Interviewer: Let's begin with the surface the binder covers. On the plasmid stabilization system protein from Myxococcaceae, it is mostly helical, with a greasy patch bordered by acidic residues and a basic one. The binder is a nanobody, and residues are counted straight along each chain as shown.
Target sequence: MSPVHLHPDALQEAQTTVEWYEDKREGLGIEFLAELRRSVEAISANPRVAPLWPGAQAKAAGIHRFHMERFPFVLPYVVVGEQVTLLAIAHERRRPMYWQRRALAASHH
Starting nanobody sequence: EVQLVESGGGLVQTGDSLRLSCAASGSDISSKIMAWFRQAPGKQRELVARVLSSGRTIYADFAKVRFTISRDTAKQTVYLQMSSLRPEDTAVYYCAVQSPLYDYWGQGTQVTVSS

Folding the sequences together gives this model.
């Protein structure tokens, strides 16, 4: 299993999303968190199986894309050596690749 | 990396109050999701109360009136104030940090409520 780290902004996004769903329905944020953890576990087990993010620049940067099942979020991540860095917990309706600069910080680790 | 140590459990009578404490070390808890869970013999661990990073609190139905979760960031401690205790509250009570990647648990503290 590859170690998985969250970019600090992805960590903040996860916490904010949990609180947003809890405001909608008690317990829903915890369901989101449970699926996020299952997604991270799947990524950790096979980090290079998920498709690369579309676009020549993102593919050259080695950015993978993992879709959550129940929740409308995508998880862009990079693999450097054996380490996985999760760049964002990105709602599918947000501006595409708003997290792109985070990939530069991850590659220097 | 975070370590959690619960205290304040013990043997009490029906109707008593009890305050549980959870001392945290190794990480700052001010912006973390903190929770109390309990587990009675032969039962699954169940949520008692949760405090979100915003300070919003969430309670299980059985706890909504009788229990209060709070956080003291200066002491790095989370409390569970329990009142009007009943025999069915008898359980091991666990403190937890619920992070995006997984939970960290304390060792638990026994609460026993006699009739």
């Amino acid at each position: 299993m590859s170690p998985v780290h969250l970019h600090p902004d992805a960590l903040q996004e996860a916490q904010t999303t949990v609180e947003w769903y809890e405001d909608k329905r008690e317990g829903l944020g915890i369901e989101f968190l449970a699926e996020l953890r299952r997604s991270v576990e799947a990524i950790s087990a096979n980090p290079r199986v998920a498709p690369l993010w579309p676009g020549a620049q993102a593919k050259a940067a080695g950015i993978h894309r993992f879709h959550m099942e129940r929740f409308p979020f995508v998880l862009p991540y990079v693999v450097v050596g054996e380490q996985v860095t999760l760049l964002a917990i990105a709602h599918e309706r947000r501006r595409p690749m708003y997290w792109q600069r985070r990939a530069l910080a991850a590659s220097h680790h | 990396e975070v370590q959690l140590v619960e205290s304040g459990g013990g043997l009490v009578q029906t109707g008593d109050s009890l305050r549980l404490s959870c001392a945290a070390s190794g990480s700052d808890i001010s912006s973390k999701i903190m929770a109390w869970f309990r587990q009675a013999p032969g039962k699954q661990r169940e949520l008692v109360a949760r405090v979100l990073s915003s300070g919003r609190t969430i309670y299980a139905d059985f706890a909504k009136v009788r229990f209060t979760i709070s956080r003291d960031t200066a002491k790095q401690t989370v409390y569970l104030q329990m009142s009007s205790l009943r025999p069915e509250d008898t359980a091991v009570y666990y403190c937890a940090v619920q992070s995006p990647l997984y939970d960290y648990w304390g060792q638990g503290t026994q609460v026993t409520v006699s009739s």
What holds the two together at the outset?

Designer: Everything here is computed, not measured: the structures are predicted, and each edit is judged by how its modelled interface scores. In the starting model, the binder's second loop lies along the acidic side. Arg56 forms a salt bridge with the target's Asp23, Ser53 and Ser54 hydrogen-bond to Glu19, and Arg50 packs against Ile30. The third loop covers the greasy side, with Pro100 and Leu101 on Leu6 and its neighbours, while Asp103 pairs with the target's Arg37.

Interviewer: The first trial puts tryptophan in place of Pro100 and glutamate in place of Tyr102, both in the third loop. What happens?

Designer: Tryptophan at 100 with glutamate at 102 is predicted to be tolerated, so the working design stays as it was. Pro100 packs on the target's Leu6, Leu11 and Ala14, and its backbone hydrogen-bonds to Arg37. Trp100 keeps Leu6, adds Val40 and loses the rest, while Leu101 gives up its packing on Leu6 and Val40. One greasy contact probably stands in for another. Residue 102 only grazes Arg37 either way.

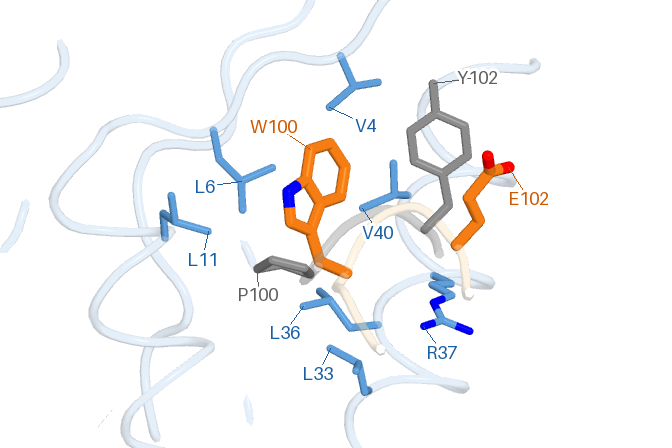
Tryptophan in place of Pro100 and glutamate in place of Tyr102, with the old side chains in gray, the new in orange and target residues, including Leu6, Arg37 and Val40, in blue. Here and below, any dashes link polar atoms that lie close in one sampled model; the text counts only contacts that most of the models share.

Interviewer: Next, in the second loop, threonine in place of Ser54 and leucine in place of Ile58?

Designer: Threonine at 54 and leucine at 58 are also predicted to be tolerated, and neither is carried forward. Ser54 hydrogen-bonds to the target's Glu19 through both backbone and side chain; Thr54 hardly meets it. Residue 58 moves its packing from Glu22 to Glu26. Leucine and isoleucine are similar in size and greasiness, which may be why that swap costs little.

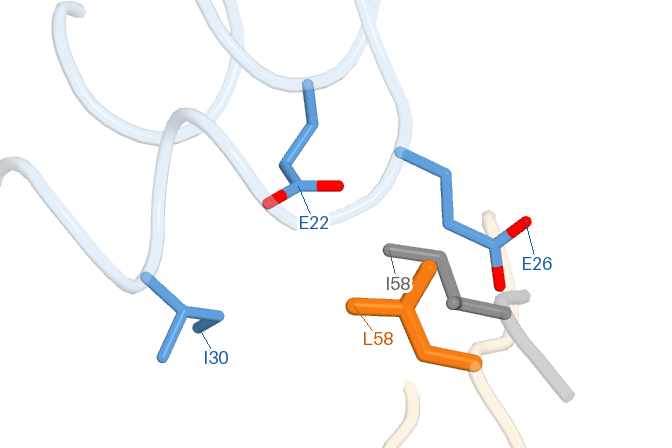
Leucine in place of Ile58, near the target's Glu22, Glu26 and Ile30.

Interviewer: Then glutamate in place of Arg50, together with proline in place of Asp103?

Designer: Glutamate at 50 with proline at 103 is predicted to be damaging, and the working design is unchanged. Before the edits, Arg50 packs on the target's Ile30 and Asp103 forms a salt bridge with Arg37. Afterwards the model no longer places either residue reliably. Proline has no charge to offer Arg37, a likely part of the loss, though the pair can't be separated.

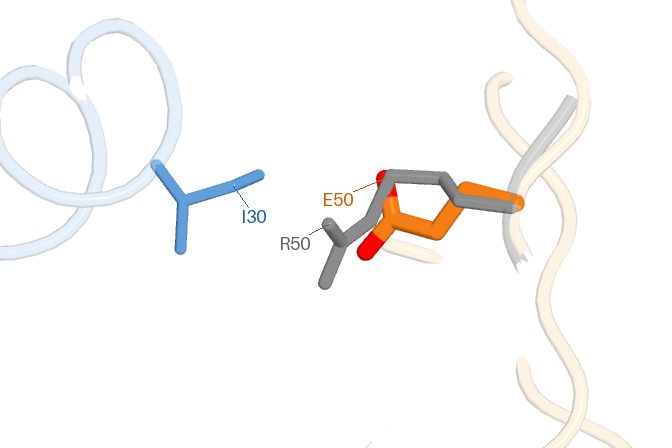
Glutamate in place of Arg50, laid onto the earlier design's pose beside the target's Ile30.

Interviewer: What about threonine in place of Ser53 and phenylalanine in place of Leu101?

Designer: The prediction for threonine at 53 and phenylalanine at 101 is again damaging, so both are dropped. Ser53 starts with backbone and side-chain hydrogen bonds to the target's Glu19, and Leu101 packs on Leu6 and Val40. Neither replacement settles into a dependable position. Phenylalanine is greasy too, so polarity doesn't explain the result; its extra bulk might, but the contacts can't confirm it.

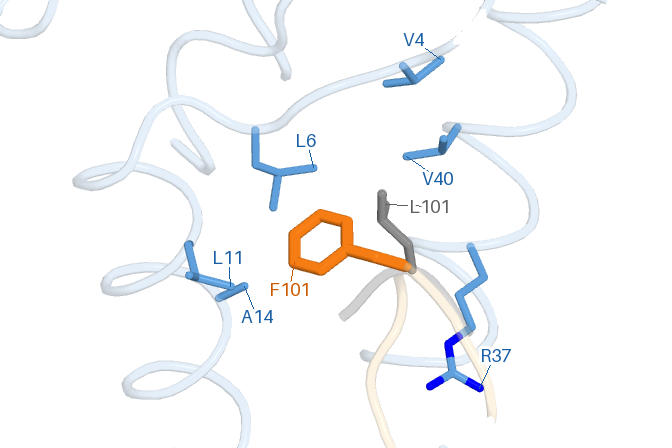
Phenylalanine in place of Leu101, laid onto the earlier design's pose near the target's Leu6, Arg37 and Val40.

Interviewer: The same position again: glycine in place of Leu101, with leucine in place of Tyr102?

Designer: Glycine at 101 plus leucine at 102 is predicted to be damaging, and the working design stands. Leu101 has the target's Leu6 and Val40 to pack on, whereas glycine has no side chain to cover them. That is the likelier source of the harm, since Tyr102 only brushes Arg37, but the trial doesn't isolate it.

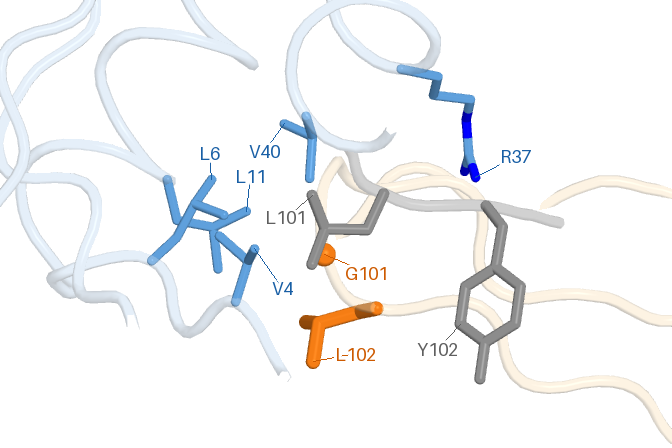
Glycine in place of Leu101 and leucine in place of Tyr102, near the target's Leu6, Arg37 and Val40.

Interviewer: Now leucine in place of Ile33, in the first loop, and glutamate in place of Asp103?

Designer: Leucine at 33 and glutamate at 103 are together predicted to be advantageous, and both enter the working design. Glu103 keeps the salt bridge to the target's Arg37 and also packs against it, perhaps because its side chain is longer. Leu33 touches Val18, Ile30 and the target's own Leu33 lightly, where Ile33 reaches only Val18. Nearby, Pro100 gains the target's Leu33 and Leu36 but loses Ala14 and its backbone bond to Arg37, and Ser53 trades its backbone bond to Glu19 for packing on Gln15. Credit belongs to the pair.

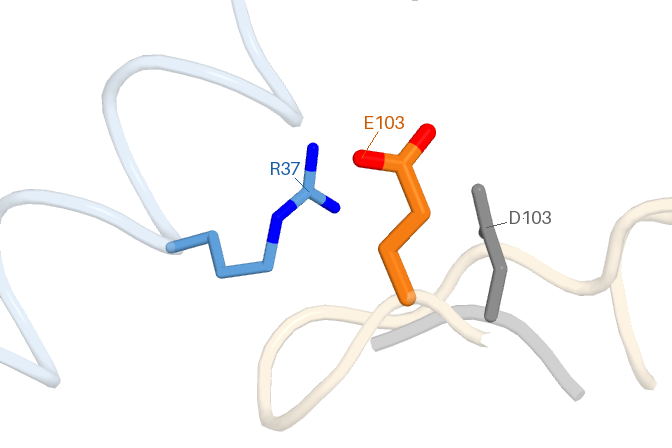
Glutamate in place of Asp103, facing the target's Arg37.

Interviewer: From there, tyrosine in place of Arg56 and glutamine in place of Pro100?

Designer: Tyrosine at 56 with glutamine at 100 is predicted to be strongly damaging, and neither is kept. Arg56 has a salt bridge with the target's Asp23 and a side-chain hydrogen bond to the backbone of Glu22. Pro100 packs on four leucines: 6, 11, 33 and 36. The model can't place the replacements with confidence. Tyrosine lacks arginine's charge and glutamine is polar against a greasy patch, so either could contribute.

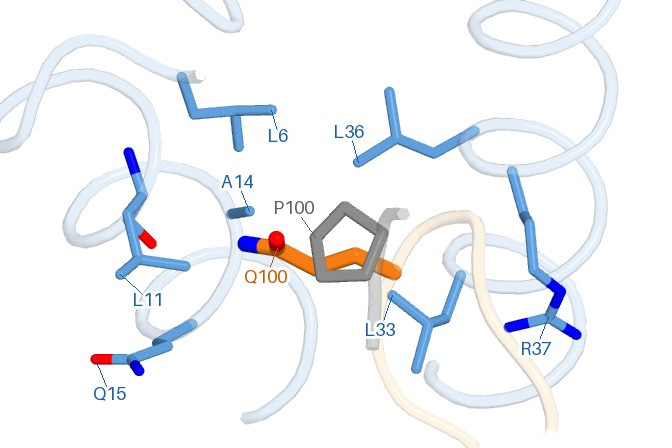
Glutamine in place of Pro100, laid onto the earlier design's pose near the target's Leu6, Leu11, Leu33 and Leu36.

Interviewer: How about alanine in place of Ser53 and arginine in place of Ser54?

Designer: Alanine at 53 and arginine at 54 are predicted to be advantageous as a pair, and the working design takes them on. Residue 53 packs on the target's Gln15 before and after. Ser54's hydrogen bonds to Glu19 give way to a hydrogen bond from Arg54 to Thr16 and packing on Glu19. A long, positively charged side chain plausibly suits this acidic neighbour, although alanine's share remains unknown.

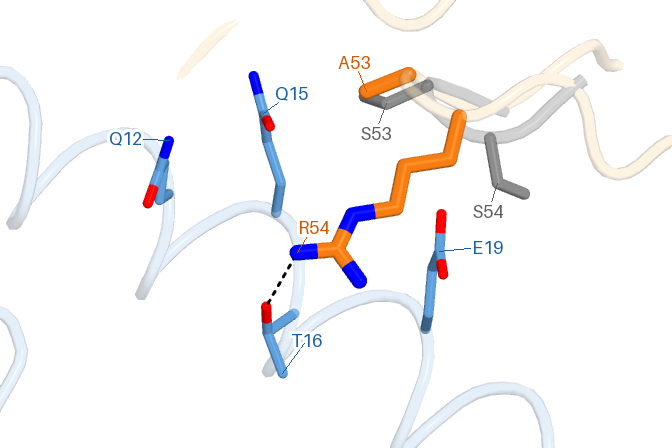
Arginine in place of Ser54 and alanine in place of Ser53, near the target's Gln15, Thr16 and Glu19.

Interviewer: Next come histidine in place of Tyr59 and tryptophan in place of Leu101.

Designer: Histidine at 59 and tryptophan at 101 are predicted to be strongly damaging, so the working design doesn't change. The modelled binder sits differently on the target. Leu101 packs on Val4 and Leu6, but Trp101 lands on Trp20, His91 and Arg93, and His59 loses Tyr59's faint touch on Glu26. Tryptophan's bulk may not fit the original spot, but the contacts don't settle what drives the move.

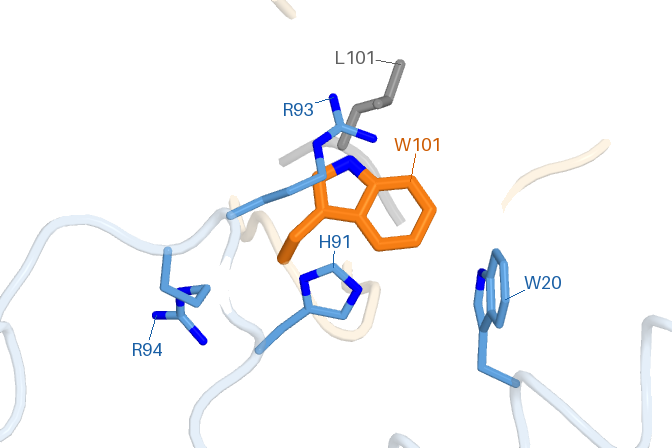
Tryptophan in place of Leu101, with the old binder laid onto the new pose, near the target's Trp20, His91 and Arg93.

Interviewer: And leucine in place of Arg56, with arginine in place of Leu101?

Designer: Leucine at 56 and arginine at 101 make another strongly damaging pair by prediction, and both are set aside. The first edit removes the positive partner of the target's Asp23; the second puts a charge where Leu101 packs on Val4 and Leu6. Either mismatch could explain why the model loses a dependable placement.

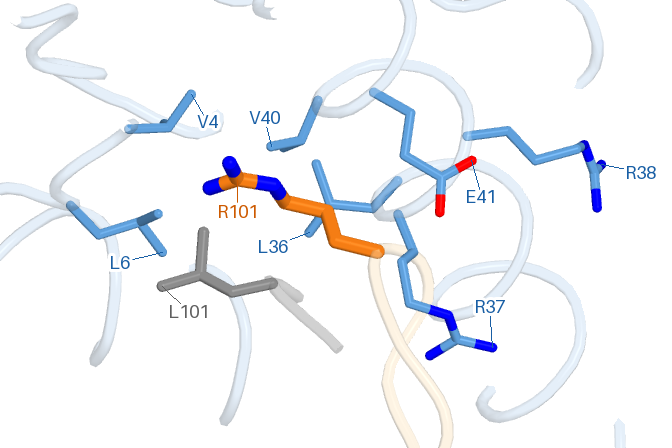
Arginine in place of Leu101, laid onto the earlier design's pose near the target's Val4, Leu6 and Arg37.

Interviewer: What do tyrosine in place of Arg50 and aspartate in place of Tyr102 do?

Designer: Tyrosine at 50 and aspartate at 102 are predicted to be tolerated, with no real change, so the working design keeps its old residues. Tyr50 still packs on the target's Ile30 and adds Glu22, with hydrogen bonds to Glu22 and to the backbone of Gly27. Arg54 also gains a salt bridge with Glu19. Against that, the binder's Asp61 comes near Glu26, and their like charges may offset some of the gain. Residue 102 still only skims Arg37.

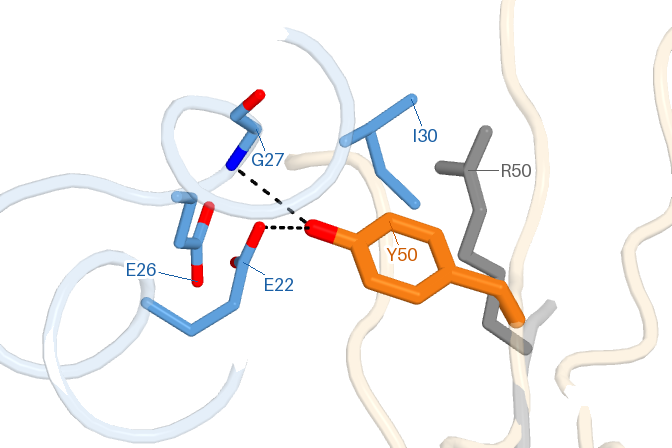
Tyrosine in place of Arg50, near the target's Glu22, Gly27 and Ile30.

Interviewer: Then glutamate in place of Arg56 and asparagine in place of Ser99?

Designer: Glutamate at 56 with asparagine at 99 is predicted to be strongly damaging, and the working design holds. Arg56 has its salt bridge with the target's Asp23, and Ser99's backbone hydrogen-bonds to Arg37; neither contact is dependably kept. Glutamate would set a negative charge against a negative one, a likely problem, though asparagine's part is unresolved.

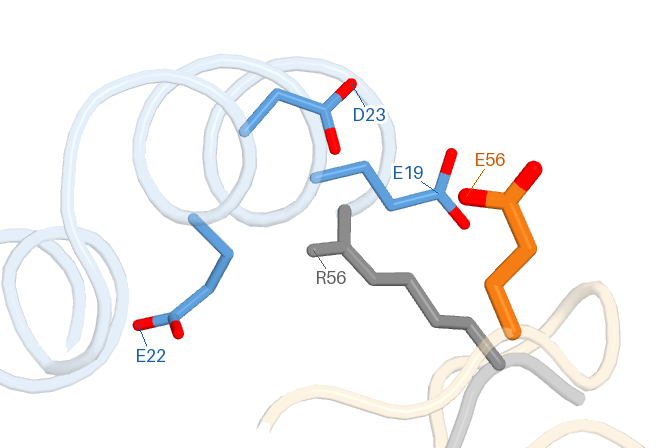
Glutamate in place of Arg56, near the target's Glu19, Glu22 and Asp23.

Interviewer: Leucine in place of Ile58 returns, this time with leucine in place of Pro100. Does it fare differently?

Designer: Yes: leucine at both 58 and 100 is predicted to be strongly damaging, and neither goes forward. Ile58 packs on the target's Glu22 and Glu26, and Pro100 on Leu6, Leu33 and Leu36. Since leucine at 58 is tolerated in the earlier pair, suspicion leans towards position 100, but the background has changed too. Leucine is as greasy as this patch, so the contacts don't explain the loss.

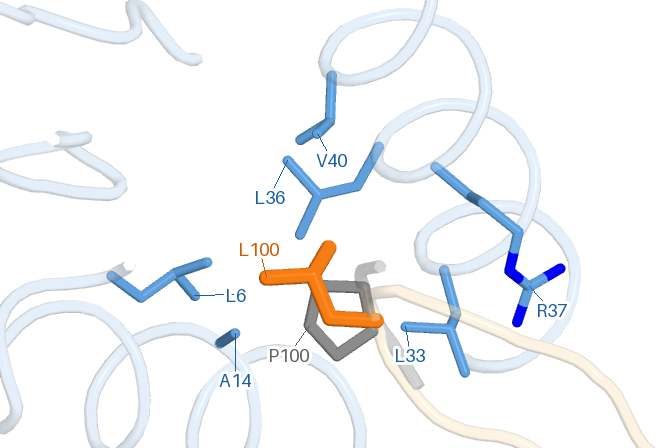
Leucine in place of Pro100, near the target's Leu6, Leu33 and Leu36.

Interviewer: What of arginine in place of Ser31, in the first loop, and glutamine in place of Arg56?

Designer: Arginine at 31 and glutamine at 56 are predicted to be strongly damaging, which leaves the working design alone. Ser31's backbone hydrogen-bonds to the target's Gln15, and Arg56 has its salt bridge with Asp23. Glutamine is polar but uncharged, so it can't replace that salt bridge, a probable contributor. The effect of arginine at 31 stays hidden within the pair.

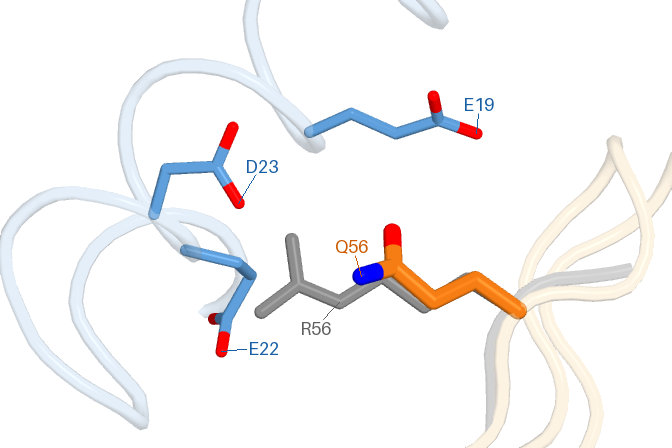
Glutamine in place of Arg56, laid onto the earlier design's pose near the target's Glu19, Glu22 and Asp23.

Interviewer: Glycine in place of Arg54, with tryptophan in place of Tyr102?

Designer: Glycine at 54 plus tryptophan at 102 is predicted to be strongly damaging, and Arg54 and Tyr102 remain. Arg54 hydrogen-bonds to the target's Thr16 and packs on Glu19; glycine has no side chain to do either, which probably hurts. Tryptophan's role can't be read from this trial.

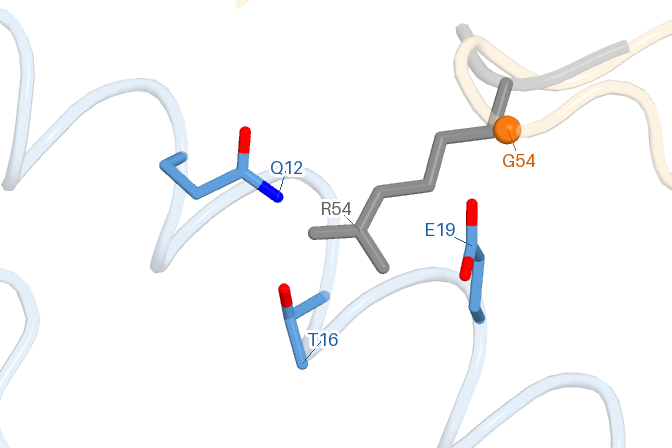
Glycine in place of Arg54, near the target's Gln12, Thr16 and Glu19.

Interviewer: Isoleucine in place of Arg50, and tyrosine once more in place of Arg56?

Designer: Isoleucine at 50 and tyrosine at 56 are predicted to be damaging, and the working design is kept. Here the contacts can be read. Tyr56 packs on the target's Glu19 and Glu22 and hydrogen-bonds to Asp23, but it has no charge for a salt bridge. Ile50 finds no lasting contact, so Arg50's packing on Ile30 is gone. Leu52 gains Gln15 and Val18, evidently not enough to compensate.

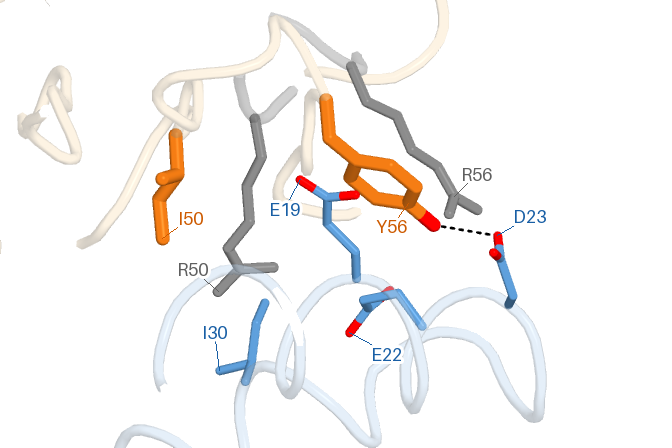
Tyrosine in place of Arg56 and isoleucine in place of Arg50, near the target's Glu22, Asp23 and Ile30.

Interviewer: And phenylalanine twice, in place of Lys32 in the first loop and Leu52 in the second?

Designer: Phenylalanine at 32 and 52 is predicted to be advantageous, and the working design adopts both. Lys32 has no steady contact, while Phe32 packs on the target's Leu11, Ala14, Gln15 and Leu33. Leu52 packs on Glu19 alone; Phe52 also covers Val18, Glu22 and Ile30. Large aromatic side chains probably bury more of this greasy surface. That outweighs Leu33's lost packing on Ile30 and Glu103's on Arg37, whose salt bridge remains. The two edits aren't separated.

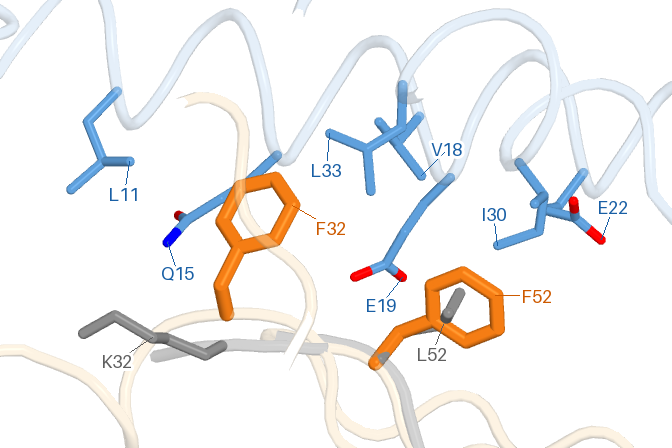
Phenylalanine in place of Leu52 and Lys32, near the target's Leu11, Val18, Ile30 and Leu33.

Interviewer: Where does the working design end up?

Designer: This is the best design overall, predicted to be far better than the start. It carries Phe32, Leu33, Phe52, Ala53, Arg54 and Glu103.
Final nanobody sequence: EVQLVESGGGLVQTGDSLRLSCAASGSDISSFLMAWFRQAPGKQRELVARVFARGRTIYADFAKVRFTISRDTAKQTVYLQMSSLRPEDTAVYYCAVQSPLYEYWGQGTQVTVSS

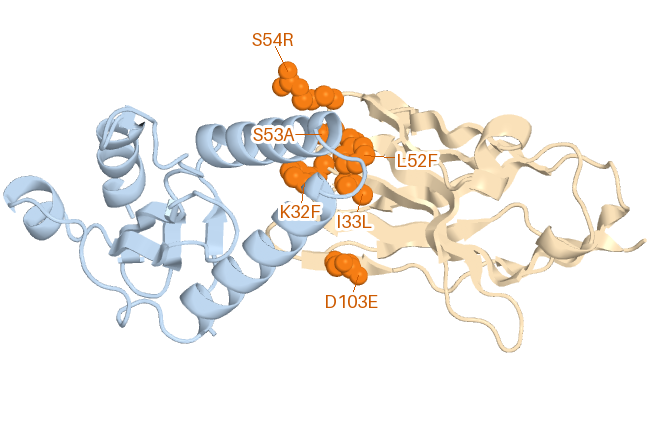
The whole final complex, with the target in pale blue, the binder in pale orange and the side chains that differ from the start as orange spheres.

Interviewer: So what does this target want from a binder?

Designer: The predictions favor greasy side chains over the helical patch and charges matched at its edges. Phenylalanine at 32 and 52 suits the patch around the target's Leu11, Val18 and Ile30, though the two are only seen together. Position 101 favors leucine against Val4 and Leu6: glycine, phenylalanine, tryptophan and arginine all appear in damaging pairs. Proline is the safest choice at 100. Tryptophan is tolerated there in the starting design, while glutamine and leucine belong to pairs that fail badly.

On the acidic side, the clearest preference is arginine at 56, facing Asp23. Tyrosine, leucine, glutamate and glutamine all come with losses, always alongside another edit. Arginine also looks useful at 54, near Thr16 and Glu19, and glycine there is best avoided. Position 50 accepts arginine or tyrosine against Ile30, but glutamate and isoleucine sit in damaging pairs. At 103, an acid should face the target's Arg37, with glutamate favored alongside Leu33 and proline a poor prospect.

Serines 31 and 99 are worth leaving alone, since their backbones hydrogen-bond to the target and both edits there fall in strongly damaging pairs. Position 102 offers little to gain: acids are tolerated, and no edit there helps. The broad advice is to avoid uncharged or negative side chains opposite Asp23, and polar or missing ones over the leucines.